# Reshaping a nanobody against a bacterial aminotransferase

Our target is the aminotransferase class I/class II large domain-containing protein from Mesorhizobium soli.

Target sequence: MLGQRVATLALQQEKRAYIVARNRALLARNVERLSAWIEAHTPMFHWIAPQAGAMAFLRYNLPIPSEELSRRLRETQSVFVVAGSWFGLDGHLRLGIGGDPDHFAEALRRIELFLAQEFSERA

Starting nanobody, numbered sequentially rather than by an antibody scheme: QVQLQESGGGLVQPGGSLRLSCAASGSIISRYNVGWYRQPPGKQREWVATILTQGMTGYADSVKGRFAISRDNAKNTVYLQMNDLKPEDTAVYYCNAHTSYGQSWGQGTQVTVSS

Every structure here is a prediction, and every effect on binding is judged from those computed interfaces, not measured.

## Asn54 and Trp56

We begin with asparagine in place of the nanobody's Gln54 and tryptophan in place of Met56, both in CDR2. The pair is expected to hurt badly. Met56 rests against the target's Pro63, while Gln54 only grazes its Asn61. The mutant has no reliable predicted placement, perhaps because a rigid indole cannot settle where flexible methionine does. The starting sequence remains our working design.

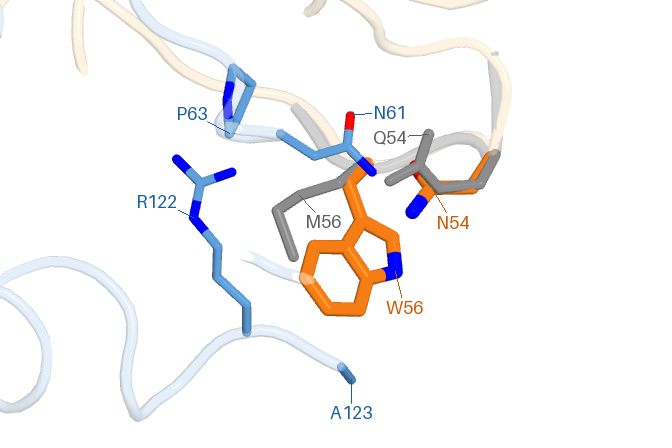
Trp56 and Asn54 are overlaid on the earlier pose near target Asn61 and Pro63, with old side chains gray, new ones orange and target residues blue. In every panel, a dashed line is a polar contact in that particular model; a bond that most other predictions lack is treated as absent in the text.

## Asp52, Val57, Asp58 and Lys100

Now take aspartate in place of both Leu52 and Gly58, valine in place of Thr57 and lysine in place of Ser100. This should hurt severely, so we drop it. In CDR2, Leu52 lies across target Asn61, Leu62 and Pro63, and Gly58 skims that proline. Burying carboxylates there would mean stripping away their water, which may be why no convincing complex emerges.

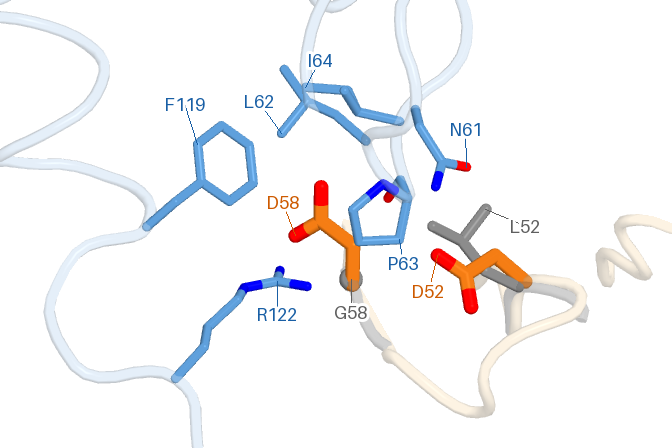
Asp52 and Asp58 are superimposed beside target Asn61, Leu62 and Pro63.

## Phe52, Ser59, Ser98 and Gly100

With phenylalanine in place of Leu52, serine in place of both Tyr59 and His98, and glycine in place of Ser100, we expect great harm. The swaps disturb separate footholds, including Leu52 on target Pro63 and CDR3's His98 on target Asp90. The docking becomes uncertain, and we cannot single out a culprit.

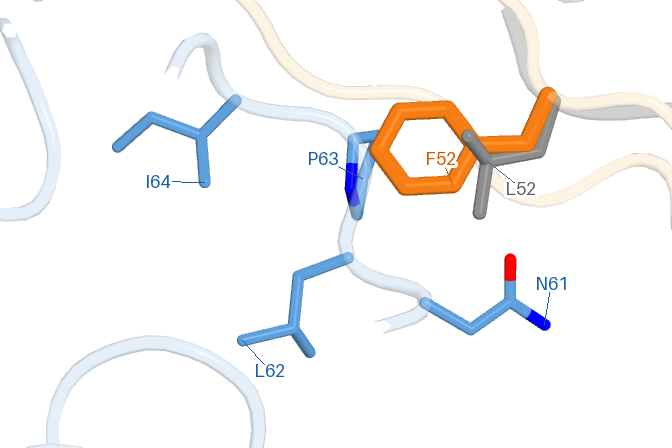
Phe52 is overlaid near target Asn61 through Ile64.

## Gln57 and Tyr58

Glutamine in place of Thr57, with tyrosine in place of Gly58, is expected to hurt a great deal. Both original residues only brush target Pro63, yet the mutant cannot be placed with confidence. Light contact need not mean spare room: glycine may let the backbone approach more closely than tyrosine can.

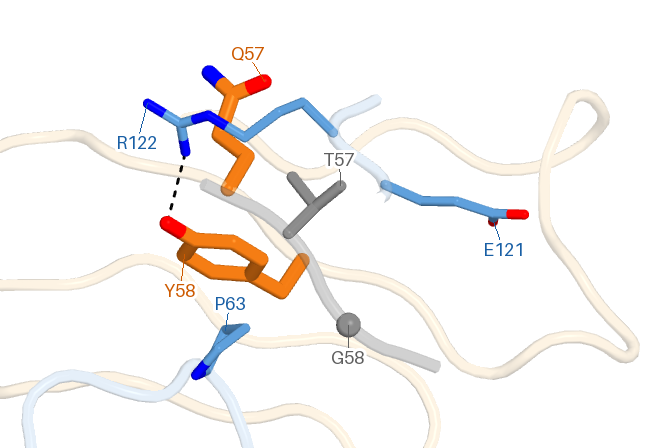
Gln57 and Tyr58 appear with target Pro63, Glu121 and Arg122.

## Ser50, Pro52, Met58 and Asp59

Here we have serine in place of Thr50, proline in place of Leu52, methionine in place of Gly58 and aspartate in place of Tyr59. Predicted binding suffers heavily. Thr50 and Leu52 both press on target Pro63, and Tyr59's backbone hydrogen bonds to target Arg72. Proline could distort this stretch of CDR2, though the modelled complex is too uncertain to tell.

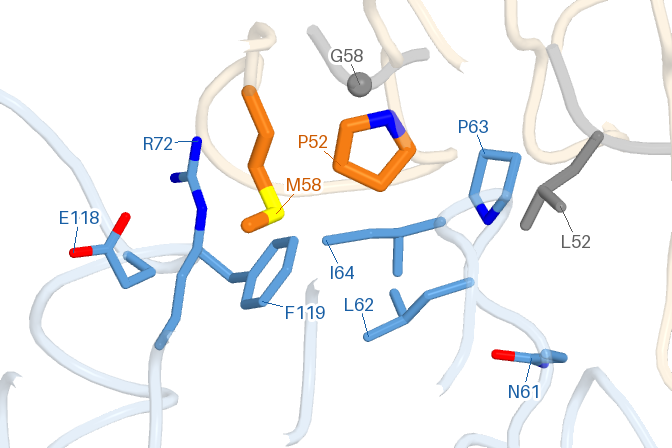
Pro52 and Met58 are shown with target Asn61, Pro63, Arg72 and Phe119.

## Tyr57 and Ile58

What about tyrosine in place of Thr57 and isoleucine in place of Gly58? Again, the pair should hurt badly. Their predecessors sit lightly against target Pro63, and no dependable arrangement survives the change. Acidic, aromatic and aliphatic replacements for Gly58 have now all accompanied losses, which suggests a size limit.

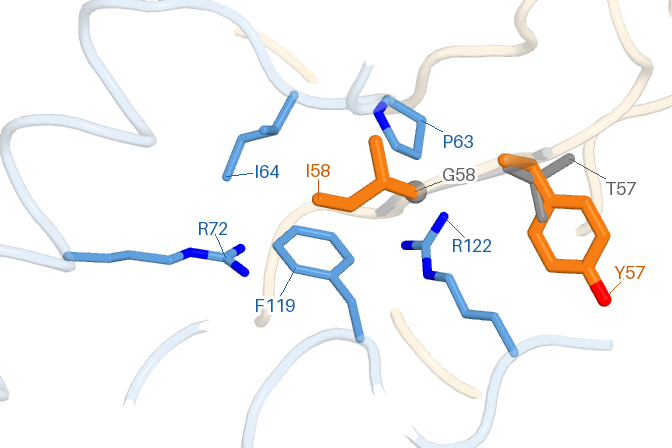
Tyr57 and Ile58 are superimposed near target Pro63, Ile64 and Phe119.

## Phe52, Asn57, Arg59 and Asn100

This mutant has phenylalanine in place of Leu52, asparagine in place of both Thr57 and Ser100, and arginine in place of Tyr59. The expected damage is large. With no trustworthy geometry, we can only infer causes: the ring may crowd Leu52's seat on target Pro63, or Arg59 may repel target Arg72, which bonds to the backbone here.

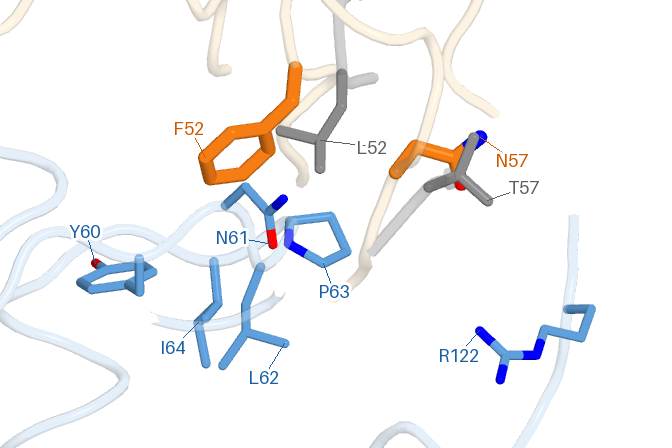
Phe52 and Asn57 appear with target Tyr60 through Ile64.

## Thr31, Lys98, Ser101 and Ser102

In CDR1 and CDR3, consider threonine in place of Arg31, lysine in place of His98, and serine in place of both Tyr101 and Gly102. Together they are expected to hurt severely. Of the old residues, only His98 has a steady partner, target Asp90. Lysine looks like a natural match for that acid, yet the mutant finds no clear seat. The contacts don't explain why.

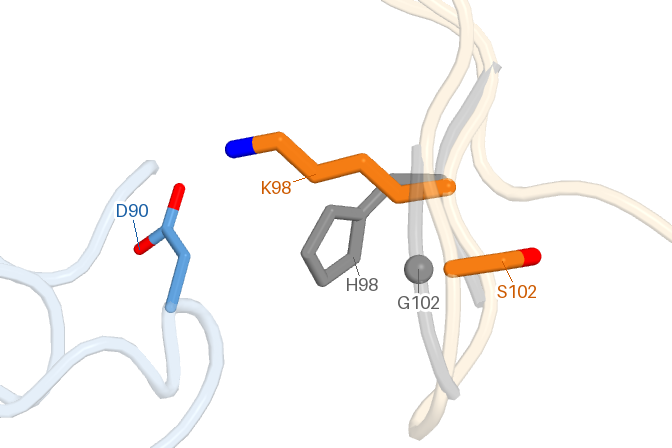
Lys98 and Ser102 are overlaid with target Asp90.

## Ile98

Isoleucine in place of His98, on its own, is expected to help. Histidine leans on target Asp90, whereas isoleucine makes no consistent contact in this model. Meanwhile, the nanobody's framework Asp61 gains a salt bridge to target Arg71. The swap earns the credit, but its effect may be indirect, perhaps through a small shift in how the nanobody sits. This becomes the working design.

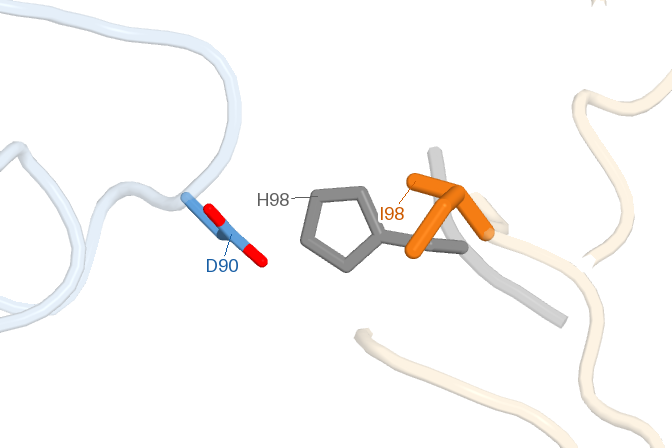
Isoleucine in place of His98 is shown with target Asp90.

## Arg33 and Trp52

Keeping Ile98, we put arginine in place of Asn33 and tryptophan in place of Leu52, which should hurt greatly. Asn33, in CDR1, just reaches target Asn61, a residue Leu52 also contacts. The placement turns unreliable, plausibly because two large side chains now compete for the same small space.

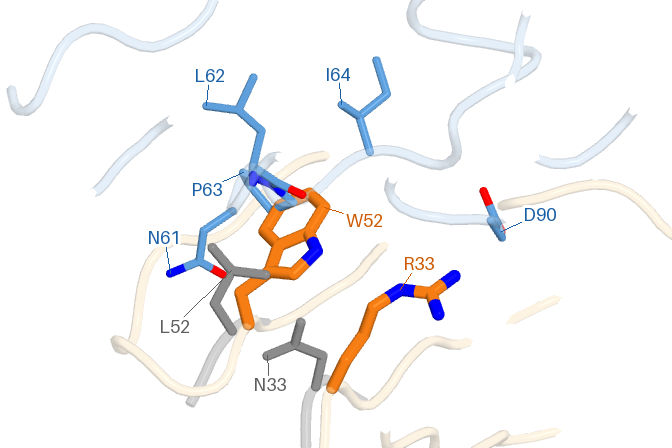
Arg33 and Trp52 are superimposed near target Asn61, Pro63 and Asp90.

## Val50, Val52, Ser57 and Thr59

Next comes valine in place of both Thr50 and Leu52, serine in place of Thr57 and threonine in place of Tyr59. We expect a steep loss. Valine removes Thr50's hydroxyl and moves Leu52's branch closer to the backbone. Either could spoil their fit against target Pro63, but there is no credible complex to check.

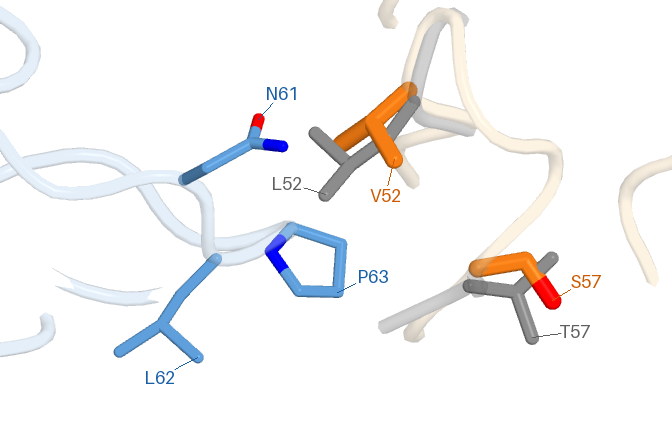
Val52 and Ser57 are overlaid beside target Asn61, Leu62 and Pro63.

## Val50 and Met57

Valine in place of Thr50, now with methionine in place of Thr57, is also expected to hurt badly. Both threonines border target Pro63, and without them the docking is unresolved. Valine nearly matches threonine in shape, so Thr50's hydroxyl may matter, although the longer methionine could equally be responsible.

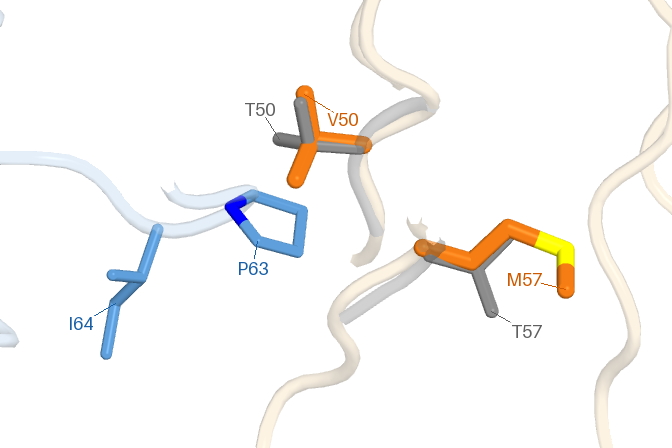
Val50 and Met57 are superimposed near target Pro63 and Ile64.

## Ser33 and Arg58

Put serine in place of Asn33 and arginine in place of Gly58, and predicted binding is hurt severely. The old residues make only glancing contact with target Asn61 and Pro63, respectively. The mutant has no settled position, possibly because a long, charged side chain fits poorly beside that proline.

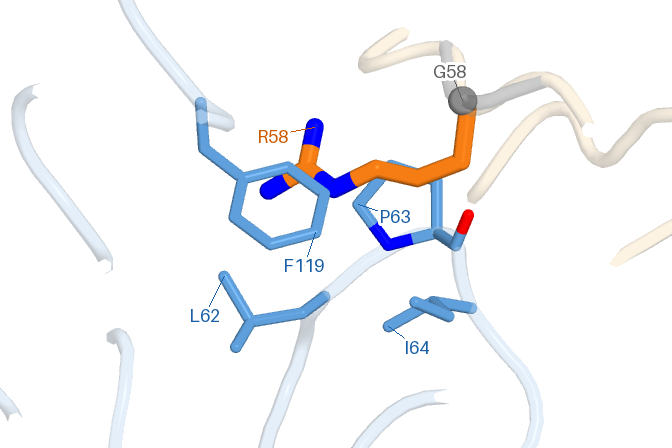
Arg58 is overlaid among target Leu62, Pro63, Ile64 and Phe119.

## Val57 and Phe58

Valine in place of Thr57 and phenylalanine in place of Gly58 should do great harm. Aromatic rings often stack well on proline, but here the faint contacts with target Pro63 give way to no believable fit. Lack of room at position 58 remains a reasonable reading.

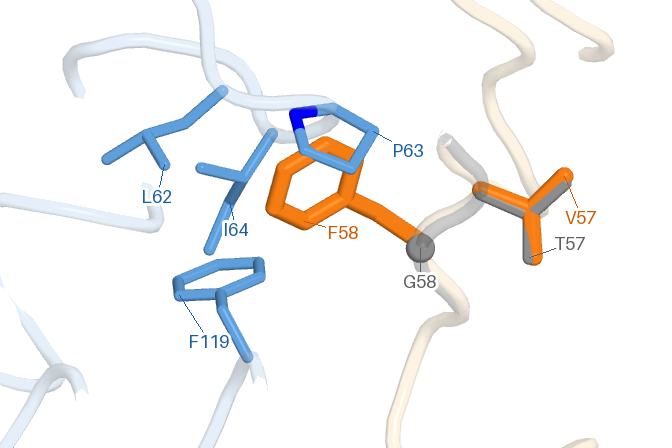
Val57 and Phe58 are superimposed near target Pro63, Ile64 and Phe119.

## Ser52 and Asp54

Serine in place of Leu52, with aspartate in place of Gln54, is expected to help. Both positions actually lose contact. Ser52 only skims target Asn61 and Pro63, and Asp54 trades the hydrogen bond that Gln54 makes to Asn61 in the working design for light contact with it and target Arg122.

Elsewhere, though, the nanobody's Asn33 gains a hydrogen bond to target Asn61, Met56 settles against target Leu62, and the nanobody's Asp61 no longer sits close to the like charge of target Glu68. Smaller side chains may let their neighbours seat better. We carry both swaps forward.

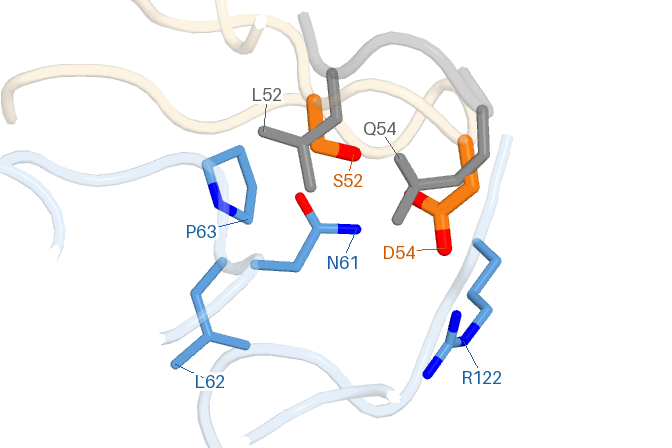
Ser52 and Asp54 appear with target Asn61, Leu62, Pro63 and Arg122.

## Ala53, Arg55, Ile57 and Tyr103

Now try alanine in place of Thr53, arginine in place of Gly55, isoleucine in place of Thr57 and tyrosine in place of Gln103. The set is expected to hurt a great deal. Tyr103 lies against target Asp90 and hydrogen bonds to it, where glutamine hardly reaches. But Arg55 finds no steady partner, Ile57 touches only lightly, and Met56 leaves target Leu62. Perhaps most costly, positions 53 and 33 both lose their hydrogen bonds to target Asn61. The working design stands.

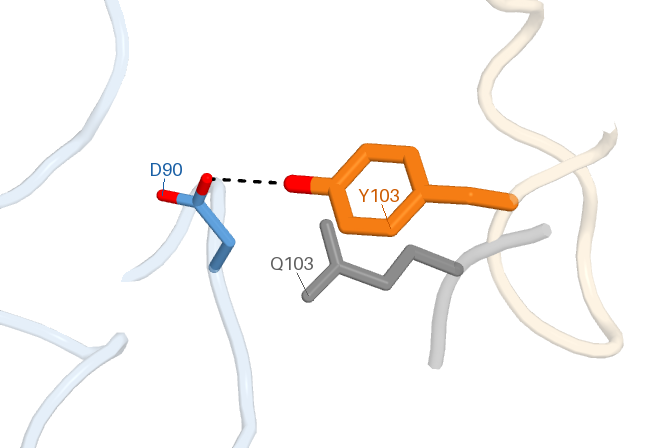
Tyrosine in place of Gln103 is shown with target Asp90.

## Asn52, Gly57, Asn100 and Phe101

With asparagine in place of both Ser52 and Ser100, glycine in place of Thr57 and phenylalanine in place of Tyr101, we expect the swaps to help. Where serine only grazes, Asn52 nestles against target Asn61 and Pro63 and hydrogen bonds to Asn61's backbone. Gly57 keeps a light touch on Pro63, Asn100 and Phe101 newly brush target Leu89, and Met56 loses target Leu62. The longer polar reach of Asn52 is a likely contributor, though no mutant isolates it. We keep all four.

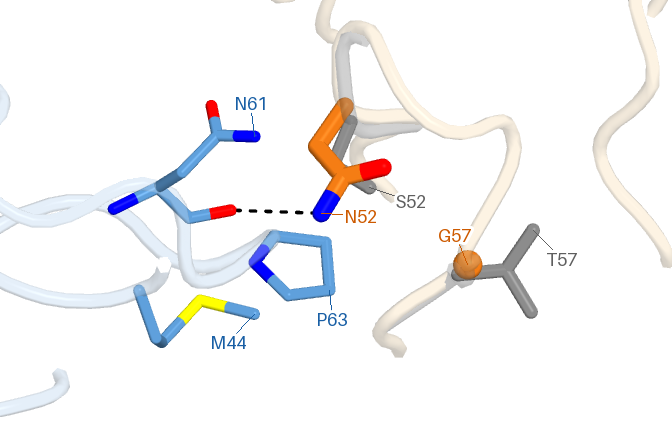
Asn52 and Gly57 appear with target Met44, Asn61 and Pro63.

## What this target wants

The best design carries Asn52, Asp54, Gly57, Ile98, Asn100 and Phe101: QVQLQESGGGLVQPGGSLRLSCAASGSIISRYNVGWYRQPPGKQREWVATINTDGMGGYADSVKGRFAISRDNAKNTVYLQMNDLKPEDTAVYYCNAITNFGQSWGQGTQVTVSS

It is predicted to be far better than the start, with moderate confidence in its interface.

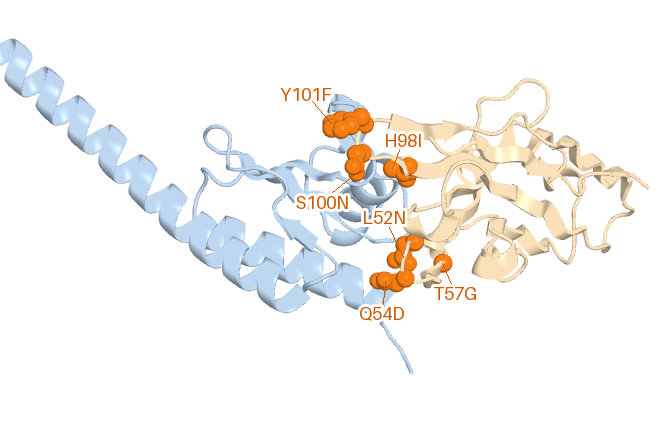
The final complex shows the target in pale blue and the nanobody in pale orange, with changed side chains as orange spheres.

The predictions favor a compact CDR2 fitted to the target loop around Asn61 and Pro63. Target Asn61 suits modest, neutral hydrogen-bonding side chains, here the nanobody's Asn33, Asn52 and Thr53. Target Pro63 takes close packing from Thr50, Asn52 and flexible Met56, which also reaches target Phe119 and Glu121.

Alongside, the framework's aromatic Trp47 covers target Ile64, Pro65 and Glu68, while target Arg72 pairs with the nanobody's acidic Asp61 and the backbone of Tyr59. At position 98, isoleucine is favored over histidine, and in the final model it rests against target Asp90.

The predictions argue against replacing Gly58 or Thr50, putting an aromatic ring at position 52, or giving up hydrogen bonds to target Asn61 for contacts elsewhere. Each of those cautions is an inference from swaps made in combination.